Designing a nanobody against a Piwi domain-containing protein

An isoleucine on the face of a helix, surrounded by glutamines, marks the site studied here on a Piwi domain-containing protein from flowering plants. Beside it runs a loop of mixed charged and hydrophobic residues. Nothing was measured: every structure and every effect on binding came from a model's predictions.

Target sequence: MLQMEKKPAIPLMSRVPIPTMILGMDVSHGSPGRDLPSVAAVVSSLGWPLISRYRASVCTQSPRLEMIDSLFKPEGDDDRGLIRELIEGFGNSCRKLPQQIIIFRDGVSEGQFTQVLNIELQQIIEACKFLQCN

Starting nanobody: DVQLVESGGGLVQPGGSLRLSCAASGDTSGIAIMGWYRQAPGKQRELVATIIGDYVTNYADSVKGRFTISRDNAKNTVYLQMNSLRPEDTAVYYCNAQSYYYGSPPAEYWGQGTLVTVSS

A model of the two together, with the target as the first chain:
């Protein structure tokens, strides 16, 4: 029970030795009436079960677009999407790829939350498959 | 509001190829998913292929390996390359787009359809 001594932990997460990456995602939008790109930001934990290190990836996207569309961006044998470096960072730190991913998605209305998250999840799944095959 | 216009349908022999195009116009900044559906006579409309952003594709099992969806963001255009066509691919093909703007419900748009006939 190493992780229980440092800080309050979610009991399920701290008791299960399953390599789990925690992923936070948000899109920042510009002022109305200005056609500035929106900014997608993704932050991941790098370690498990001690969650003390993080990495962030960011990029621009179409103005006011709420769905993140750049999580997976294959180019030949490479992936220039937001997720690839985060999964590799976790894998390097934990010596295992994540077996579970917990996603905290901010800024999405209740009416579109499930749809947006499922579409973003499809990209994350494809990025994981791509990384395992290359 | 988004308008979708399909083109590229026609008559082709079995084993042939066609390339469908769908041009999106209007308020396109929020489009996150585009795709192709088809409806054969007397059948329900079915998914053929989708693309999320420029890269994440999904295909119906019946077309996997023969059809390829791609997107040109510079022109707001999605393509369906159809190879090794079979008579059972005969249908009206519809373009679909889904928009996800901050603070708005998802919106879905359809084109008018383009007919593909695969026959000797």
């Amino acid at each position: 029970m190493l992780q229980m001594e440092k800080k309050p932990a979610i009991p399920l997460m701290s008791r299960v030795p399953i390599p789990t990456m925690i992923l936070g995602m948000d899109v920042s939008h510009g002022s109305p009436g200005r056609d500035l790109p929106s900014v997608a930001a993704v932050v991941s934990s790098l370690g498990w079960p001690l969650i003390s290190r993080y990495r962030a990836s960011v990029c621009t996207q179409s103005p006011r677009l709420e769905m993140i569309d750049s999580l997976f961006k294959p180019e030949g044998d490479d992936d220039r999407g937001l997720i690839r470096e985060l999964i590799e960072g976790f894998g390097n730190s934990c010596r295992k790829l994540p077996q579970q991913i917990i996603i905290f998605r901010d800024g999405v209305s209740e009416g579109q939350f499930t749809q947006v998250l499922n579409i973003e999840l499809q990209q994350i799944i494809e990025a994981c498959k791509f990384l395992q095959c290359n | 509001d988004v308008q979708l216009v399909e083109s590229g349908g026609g008559l082709v022999q079995p084993g042939g190829s066609l390339r469908l195009s769908c041009a999106a116009s209007g308020d396109t900044s929020g489009i996150a998913i585009m795709g192709w559906y088809r409806q054969a006579p007397g059948k329900q409309r079915e998914l053929v292929a989708t693309i999320i952003g420029d890269y994440v594709t999904n295909y119906a099992d019946s077309v996997k390996g023969r059809f390829t969806i791609s997107r040109d963001n510079a022109k707001n255009t999605v393509y369906l390359q159809m190879n090794s066509l079979r008579p059972e691919d005969t249908a009206v093909y519809y373009c679909n787009a889904q928009s996800y703007y901050y603070g708005s419900p998802p919106a879905e748009y359809w084109g008018q359809g383009t007919l593909v006939t695969v026959s000797s």

Residues are numbered sequentially along each chain, not by an antibody convention. At the start, the nanobody's CDR1, CDR2 and CDR3 loops converged on that isoleucine, target Ile119, and on Met67 in the adjacent loop. Each step altered the parent sequence, meaning the best nanobody up to that point, and was compared with it.

The first step changed isoleucine 52 to valine in CDR2. The isoleucine had rested against target Met67, Ile119, Gln122 and Gln123. The variant was less likely to bind, by the model, and was set aside. Valine reached only Ile119 and Gln123, so being one carbon shorter probably left it too small for the space.

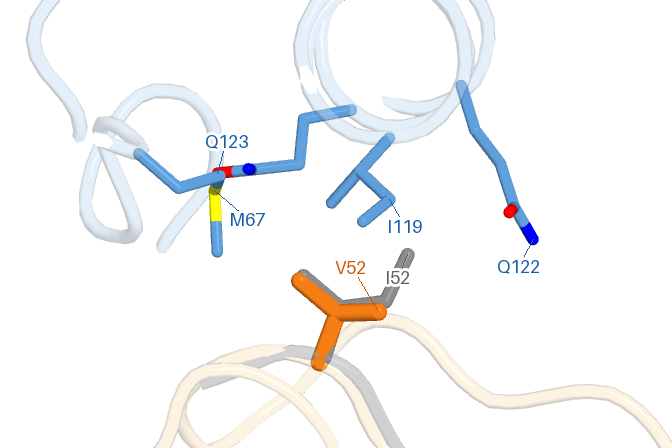
Isoleucine 52 to valine beside target Met67, Ile119, Gln122 and Gln123, with the old side chain gray, the new one orange and target residues blue. The close-ups each come from a single predicted structure, whose polar contacts are dashed; the text counts only contacts that most of the models share.

Next came tyrosine 100 to phenylalanine in CDR3. The tyrosine lay against target Met67, Gln115, Val116 and Ile119, with its backbone hydrogen-bonded to that of Glu66. Predicted binding was essentially unchanged, and the parent sequence stayed. Phenylalanine kept all these contacts, although nanobody Ile52 slipped off Met67. The ring appeared to matter more than its hydroxyl.

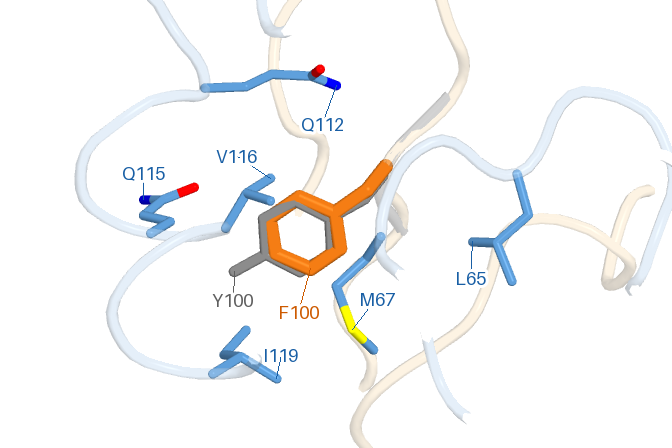
Tyrosine 100 to phenylalanine among target Met67, Gln115, Val116 and Ile119.

The third step changed glycine 53 to serine, at a CDR2 position that only grazed target Asp69. This gave a predicted gain and became the parent sequence. Serine packed against Asp69 and hydrogen-bonded to its backbone, plausibly fastening CDR2 to the target loop. Nearby, nanobody Val56 traded Phe72 for Glu126, and Ile52 left Met67.

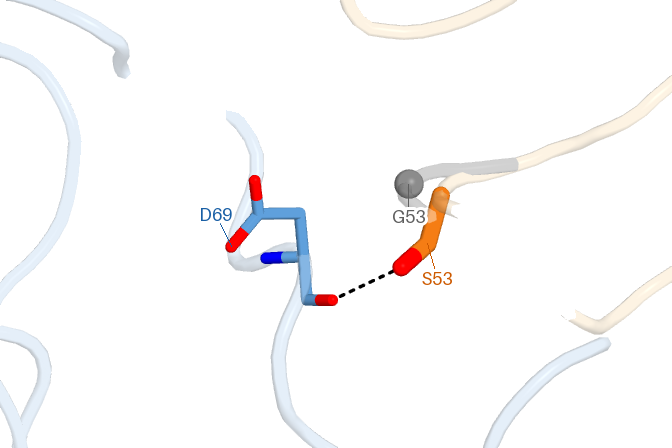
Glycine 53 to serine next to target Asp69.

The fourth step combined tyrosine 100 to phenylalanine, tyrosine 102 to leucine and proline 106 to arginine, all in CDR3. Tyr100 now lay along the target helix from Gln112 to Ile119, Tyr102 touched His29 and paired backbones with Arg64, and Pro106 touched Gln112. A large predicted loss followed, and the model could not place the nanobody reliably. Phenylalanine had been tolerated earlier, so suspicion fell on the other changes or the combination.

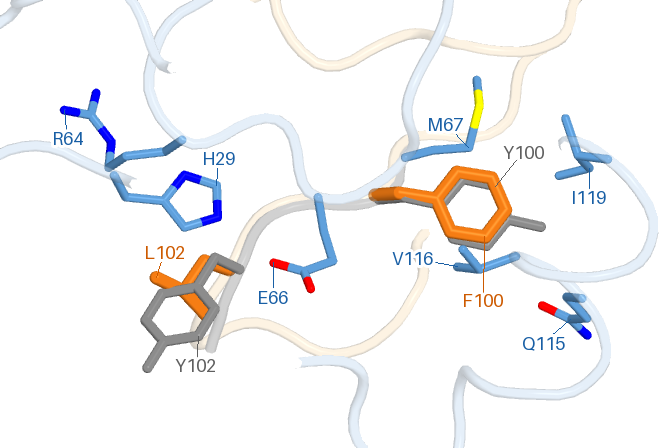
Tyrosine 100 to phenylalanine and tyrosine 102 to leucine near target His29, Arg64, Glu66 and Ile119.

The fifth step changed serine 29 to asparagine in CDR1, serine 53 to isoleucine and serine 104 to threonine in CDR3. Ser29 had brushed target Ser62, Pro63 and Leu65, Ser53 bonded to Asp69, and the backbone of Ser104 bonded to Gln112. By the model, this nanobody was less likely to bind. Asparagine still made only glancing contact, and threonine kept the backbone bond. Isoleucine packed on Met67 and Asp69 but could not form serine's hydrogen bond, a possible cause that this step did not isolate.

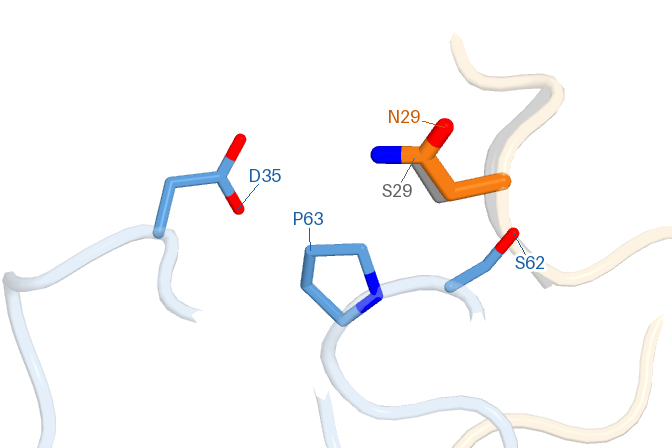
Serine 29 to asparagine near target Asp35, Ser62 and Pro63.

The sixth step joined serine 29 to phenylalanine, tyrosine 55 to phenylalanine and tyrosine 102 to arginine. Ser29 lay at the fringe near target Pro63, Tyr55 in CDR2 covered Phe72, Lys73 and Pro74, and Tyr102 met His29 and Arg64. The result was a predicted loss. Phe29 gained contact with Asp35, Ser62 and Pro63, but Phe55 no longer reached Phe72, and Arg102, lying against His29 and Glu66, lacked the backbone bond to Arg64. No single change could be blamed.

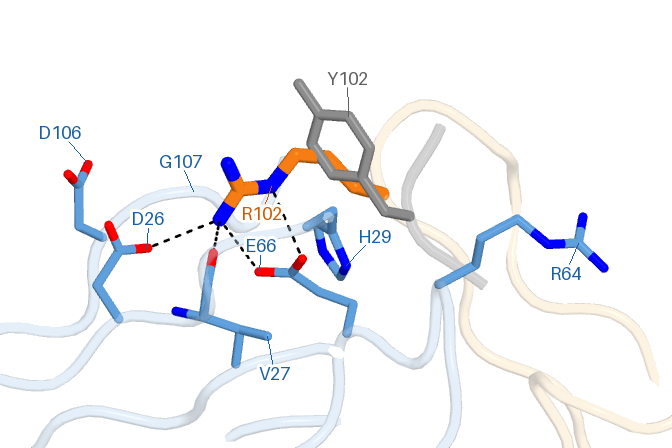
Tyrosine 102 to arginine near target Asp26, His29, Arg64 and Glu66.

The seventh step changed tyrosine 102 to glycine, removing the ring that rested on target His29. The model rated this variant less likely to bind. The backbone bond to Arg64 survived, but the His29 contact vanished and nanobody Tyr100 drew away from Gln112. Backbone pairing alone seemed insufficient, and glycine may also have loosened CDR3.

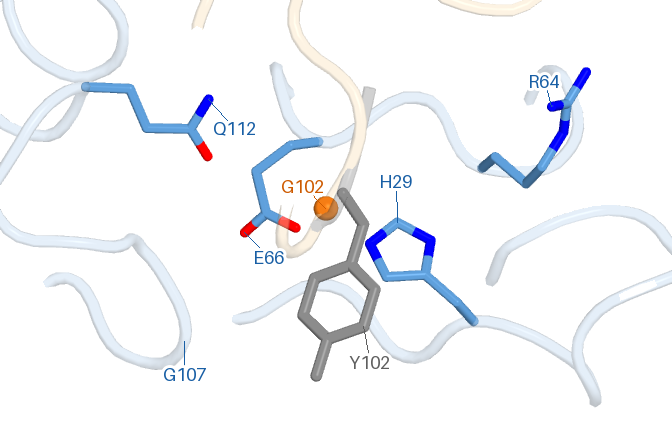
Tyrosine 102 to glycine near target His29, Arg64 and Glu66.

The eighth step brought together serine 53 to tyrosine, tyrosine 100 to methionine and tyrosine 102 to lysine. The old residues had engaged target Asp69, the helix around Ile119, and His29, respectively. The predicted loss was large, with no dependable arrangement of the complex. Disturbing three attachment points at once may have been too much, but their effects could not be separated.

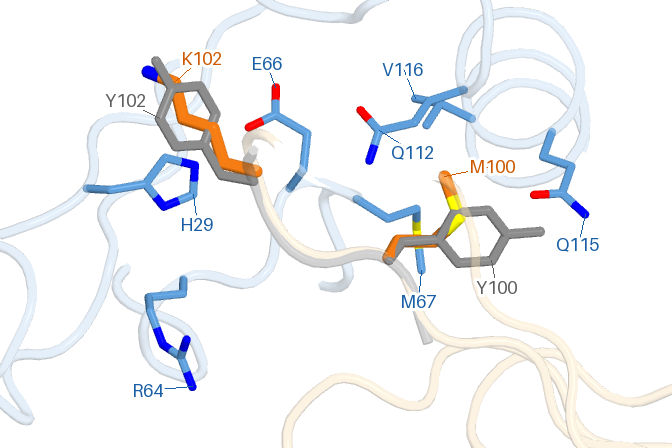
Tyrosine 100 to methionine and tyrosine 102 to lysine near target His29, Glu66, Gln115 and Val116.

The ninth step changed isoleucine 52 to threonine, where the old side chain sat on target Ile119, Gln122 and Gln123. The nanobody became far less likely to bind, by the model, which settled on no convincing position for it. Threonine resembles valine in shape but carries a hydroxyl, and a polar group was probably costly against the hydrocarbon of Ile119.

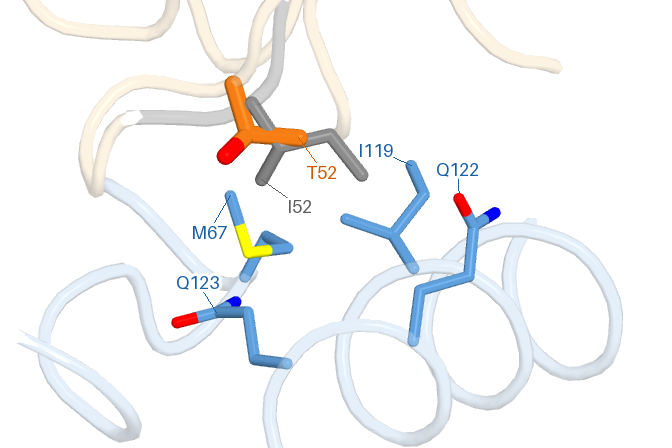
Isoleucine 52 to threonine, overlaid on the parent's structure, with target Met67, Ile119, Gln122 and Gln123.

The tenth step combined aspartate 27 to arginine in CDR1, isoleucine 52 to proline and serine 53 to glycine. Asp27 had formed a salt bridge with target Arg64, while Ile52 sat on the helix and Ser53 bonded to Asp69. This produced a large predicted loss and no trustworthy complex. Each change was a plausible contributor: arginine would face a like charge, proline could distort CDR2, and glycine undid the earlier gain.

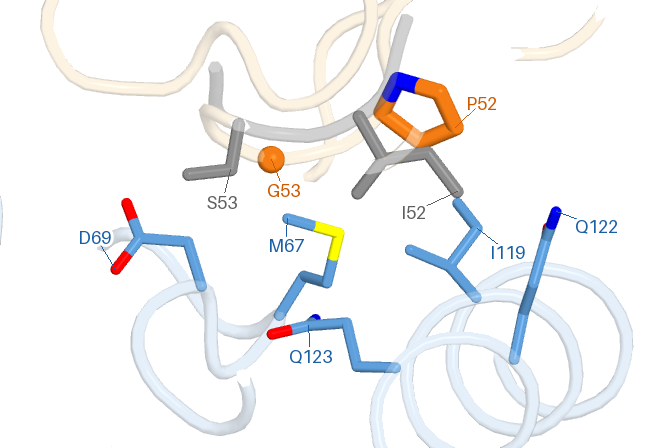
Isoleucine 52 to proline and serine 53 to glycine near target Asp69, Ile119, Gln122 and Gln123.

The eleventh step changed tyrosine 100 to histidine, replacing the ring that spanned target Gln112, Gln115, Val116 and Ile119. Binding was less likely, by the model. Histidine kept the Glu66 backbone bond and touched Met67, but lost Gln112 and Val116, while nanobody Tyr101 lost its backbone bond to Gln112. A smaller, more polar ring seemed to cover this partly hydrophobic patch less well than tyrosine or phenylalanine.

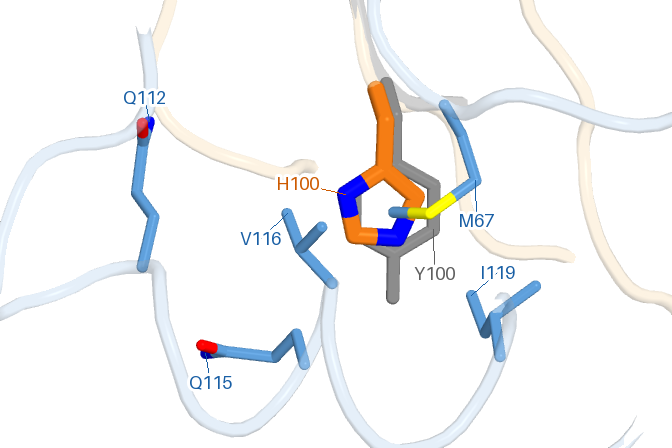
Tyrosine 100 to histidine among target Met67, Gln112, Gln115, Val116 and Ile119.

The twelfth step changed only tyrosine 102 to arginine, at the contact with target His29 and Arg64. The prediction was about level, so the parent sequence was retained. Arginine stayed on His29, formed salt bridges with Asp26 and Glu66, and bonded to the backbones of Val27 and Gly107. However, it gave up the Arg64 backbone bond and approached the positive charge of target Arg105, which may have cancelled the benefit. The sixth step's loss therefore probably involved its other changes.

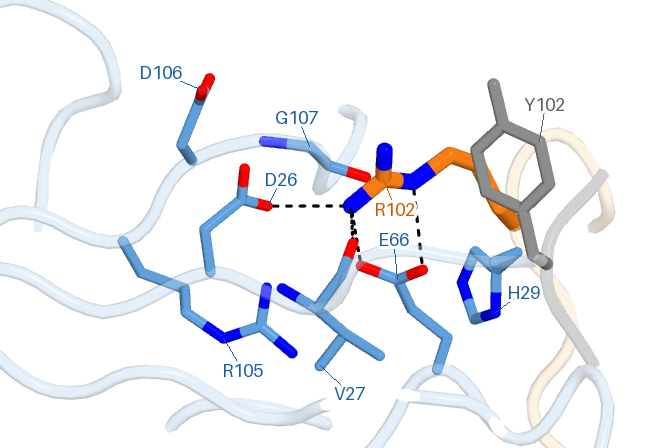
Tyrosine 102 to arginine among target Asp26, Val27, His29, Glu66, Arg105 and Gly107.

The thirteenth step changed alanine 32 to proline in CDR1, tyrosine 100 to tryptophan and tyrosine 102 to lysine. Ala32 had touched target Met67, with the tyrosines on the helix and His29. By the model, binding became far less likely, and the nanobody's placement was uncertain. Proline may have strained CDR1, or tryptophan crowded the helix, but no change was tested alone.

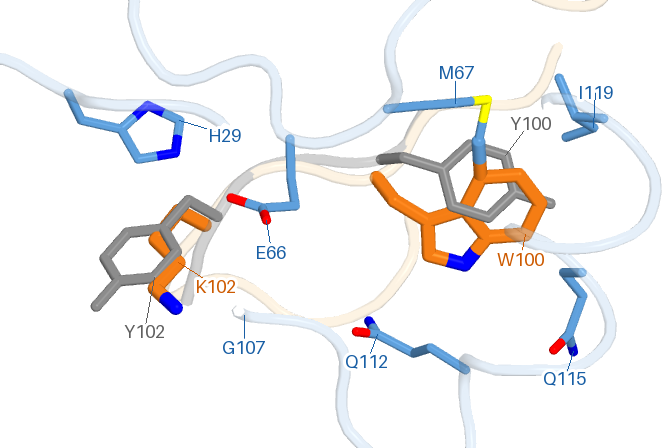
Tyrosine 100 to tryptophan and tyrosine 102 to lysine near target His29, Glu66, Gln115 and Ile119.

The fourteenth step changed tyrosine 101 to glutamine in CDR3. This tyrosine had leaned on target Arg64 while its backbone bonded to Gln112. A predicted gain made the variant the parent sequence. Glutamine kept the backbone bond and gave up the Arg64 contact, while nanobody Ser29 now hydrogen-bonded to Arg64 and the backbone of Pro63. Removing the ring may have let CDR1 settle against the target loop.

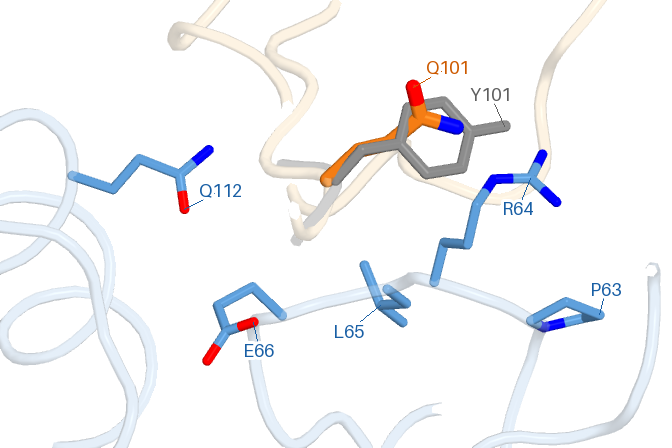
Tyrosine 101 to glutamine near target Pro63, Arg64, Glu66 and Gln112.

The fifteenth step changed valine 56 to histidine in CDR2, where valine nestled against target Gln122, Gln123 and Glu126. The outcome was a large predicted loss, leaving no credible complex to inspect. Despite the polar neighbors, a compact side chain against their hydrocarbon portions apparently fitted better than a bulkier ring.

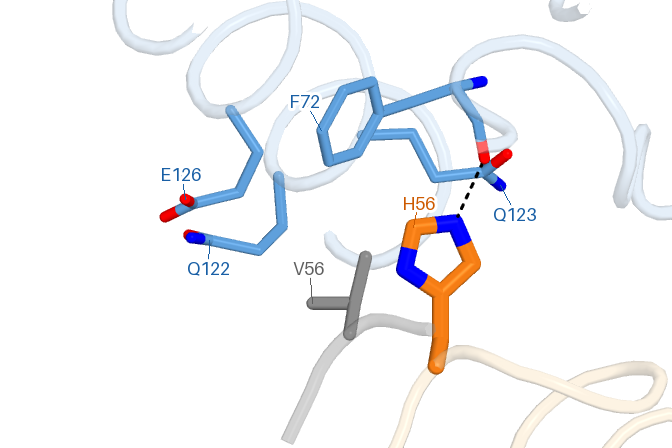
Valine 56 to histidine near target Phe72, Gln122, Gln123 and Glu126.

The sixteenth step combined isoleucine 33 to valine in CDR1, tyrosine 102 to histidine and serine 104 to arginine. Ile33 by now only skimmed target Ile119, Tyr102 met His29 and Arg64, and the Ser104 backbone bonded to Gln112. The variant was more likely to bind, by the model, and became the parent sequence. Val33 packed against Ile119, His102 kept both of tyrosine's contacts and added a hydrogen bond to Glu66, and Arg104 preserved the backbone bond. The new contacts could explain the gain, but the credit belonged to the set.

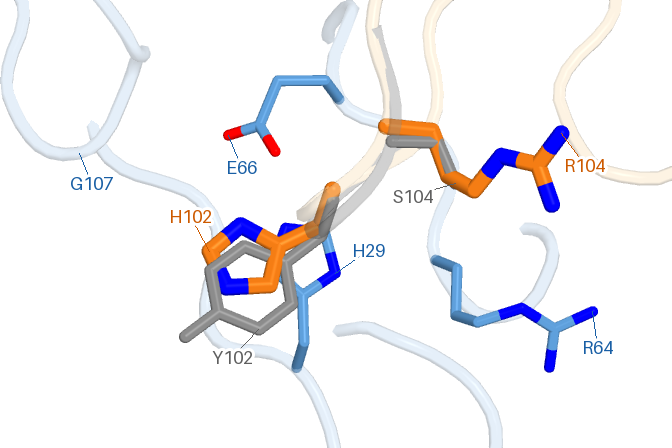
Tyrosine 102 to histidine and serine 104 to arginine near target His29, Arg64, Glu66 and Gly107.

The seventeenth step changed isoleucine 52 to phenylalanine, at the contact with target Ile119, Gln122 and Gln123. It brought a large predicted loss. The ring reached Met67 but left Gln122, while nanobody Val56 lost Glu126 and nanobody Asn58 lost its hydrogen bond to Gln122. The extra bulk probably pried CDR2 from the helix.

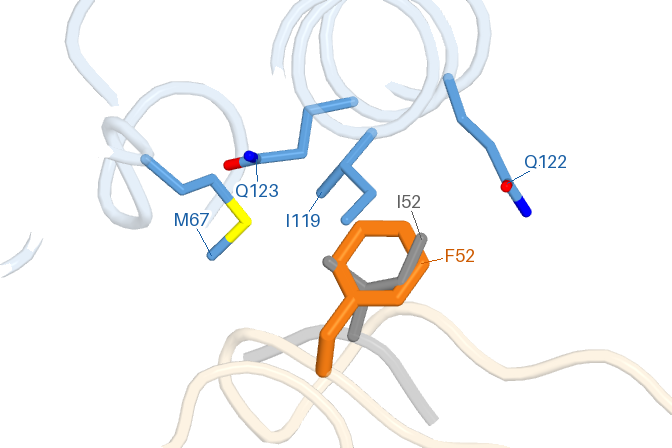
Isoleucine 52 to phenylalanine beside target Met67, Ile119, Gln122 and Gln123.

The best design was thus that of the sixteenth step, carrying Val33, Ser53, Gln101, His102 and Arg104. By the model it was far more likely to bind than the starting nanobody, although confidence in its interface was only moderate.

Final nanobody: DVQLVESGGGLVQPGGSLRLSCAASGDTSGIAVMGWYRQAPGKQRELVATIISDYVTNYADSVKGRFTISRDNAKNTVYLQMNSLRPEDTAVYYCNAQSYQHGRPPAEYWGQGTLVTVSS

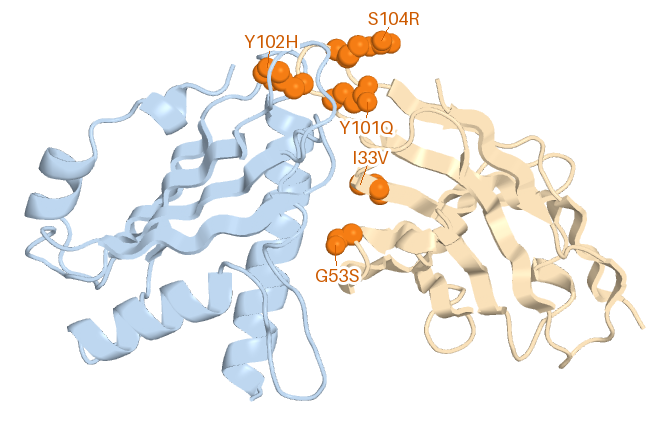
The final complex, with the target pale blue, the nanobody pale orange and side chains that differ from the start as orange spheres.

The predictions favored closely fitted hydrophobic side chains along the target helix around Ile119: isoleucine at nanobody position 52, valine at 56, and tyrosine or phenylalanine at 100. Along the target loop they favored hydrogen bonding, with serine at 53 for the Asp69 backbone and CDR3 backbone pairing with Arg64 and Glu66. Glutamine was preferred to tyrosine at 101, and position 102 did best with a side chain that reached His29, as histidine did while also bonding to Glu66. The best design retained Asp27 opposite Arg64, Tyr55 over Phe72 to Pro74, and Asn58 bonded to Gln122. The changes to avoid, by the model, were a smaller, polar or bulkier residue at 52, histidine at 56 or 100, and glycine at 102.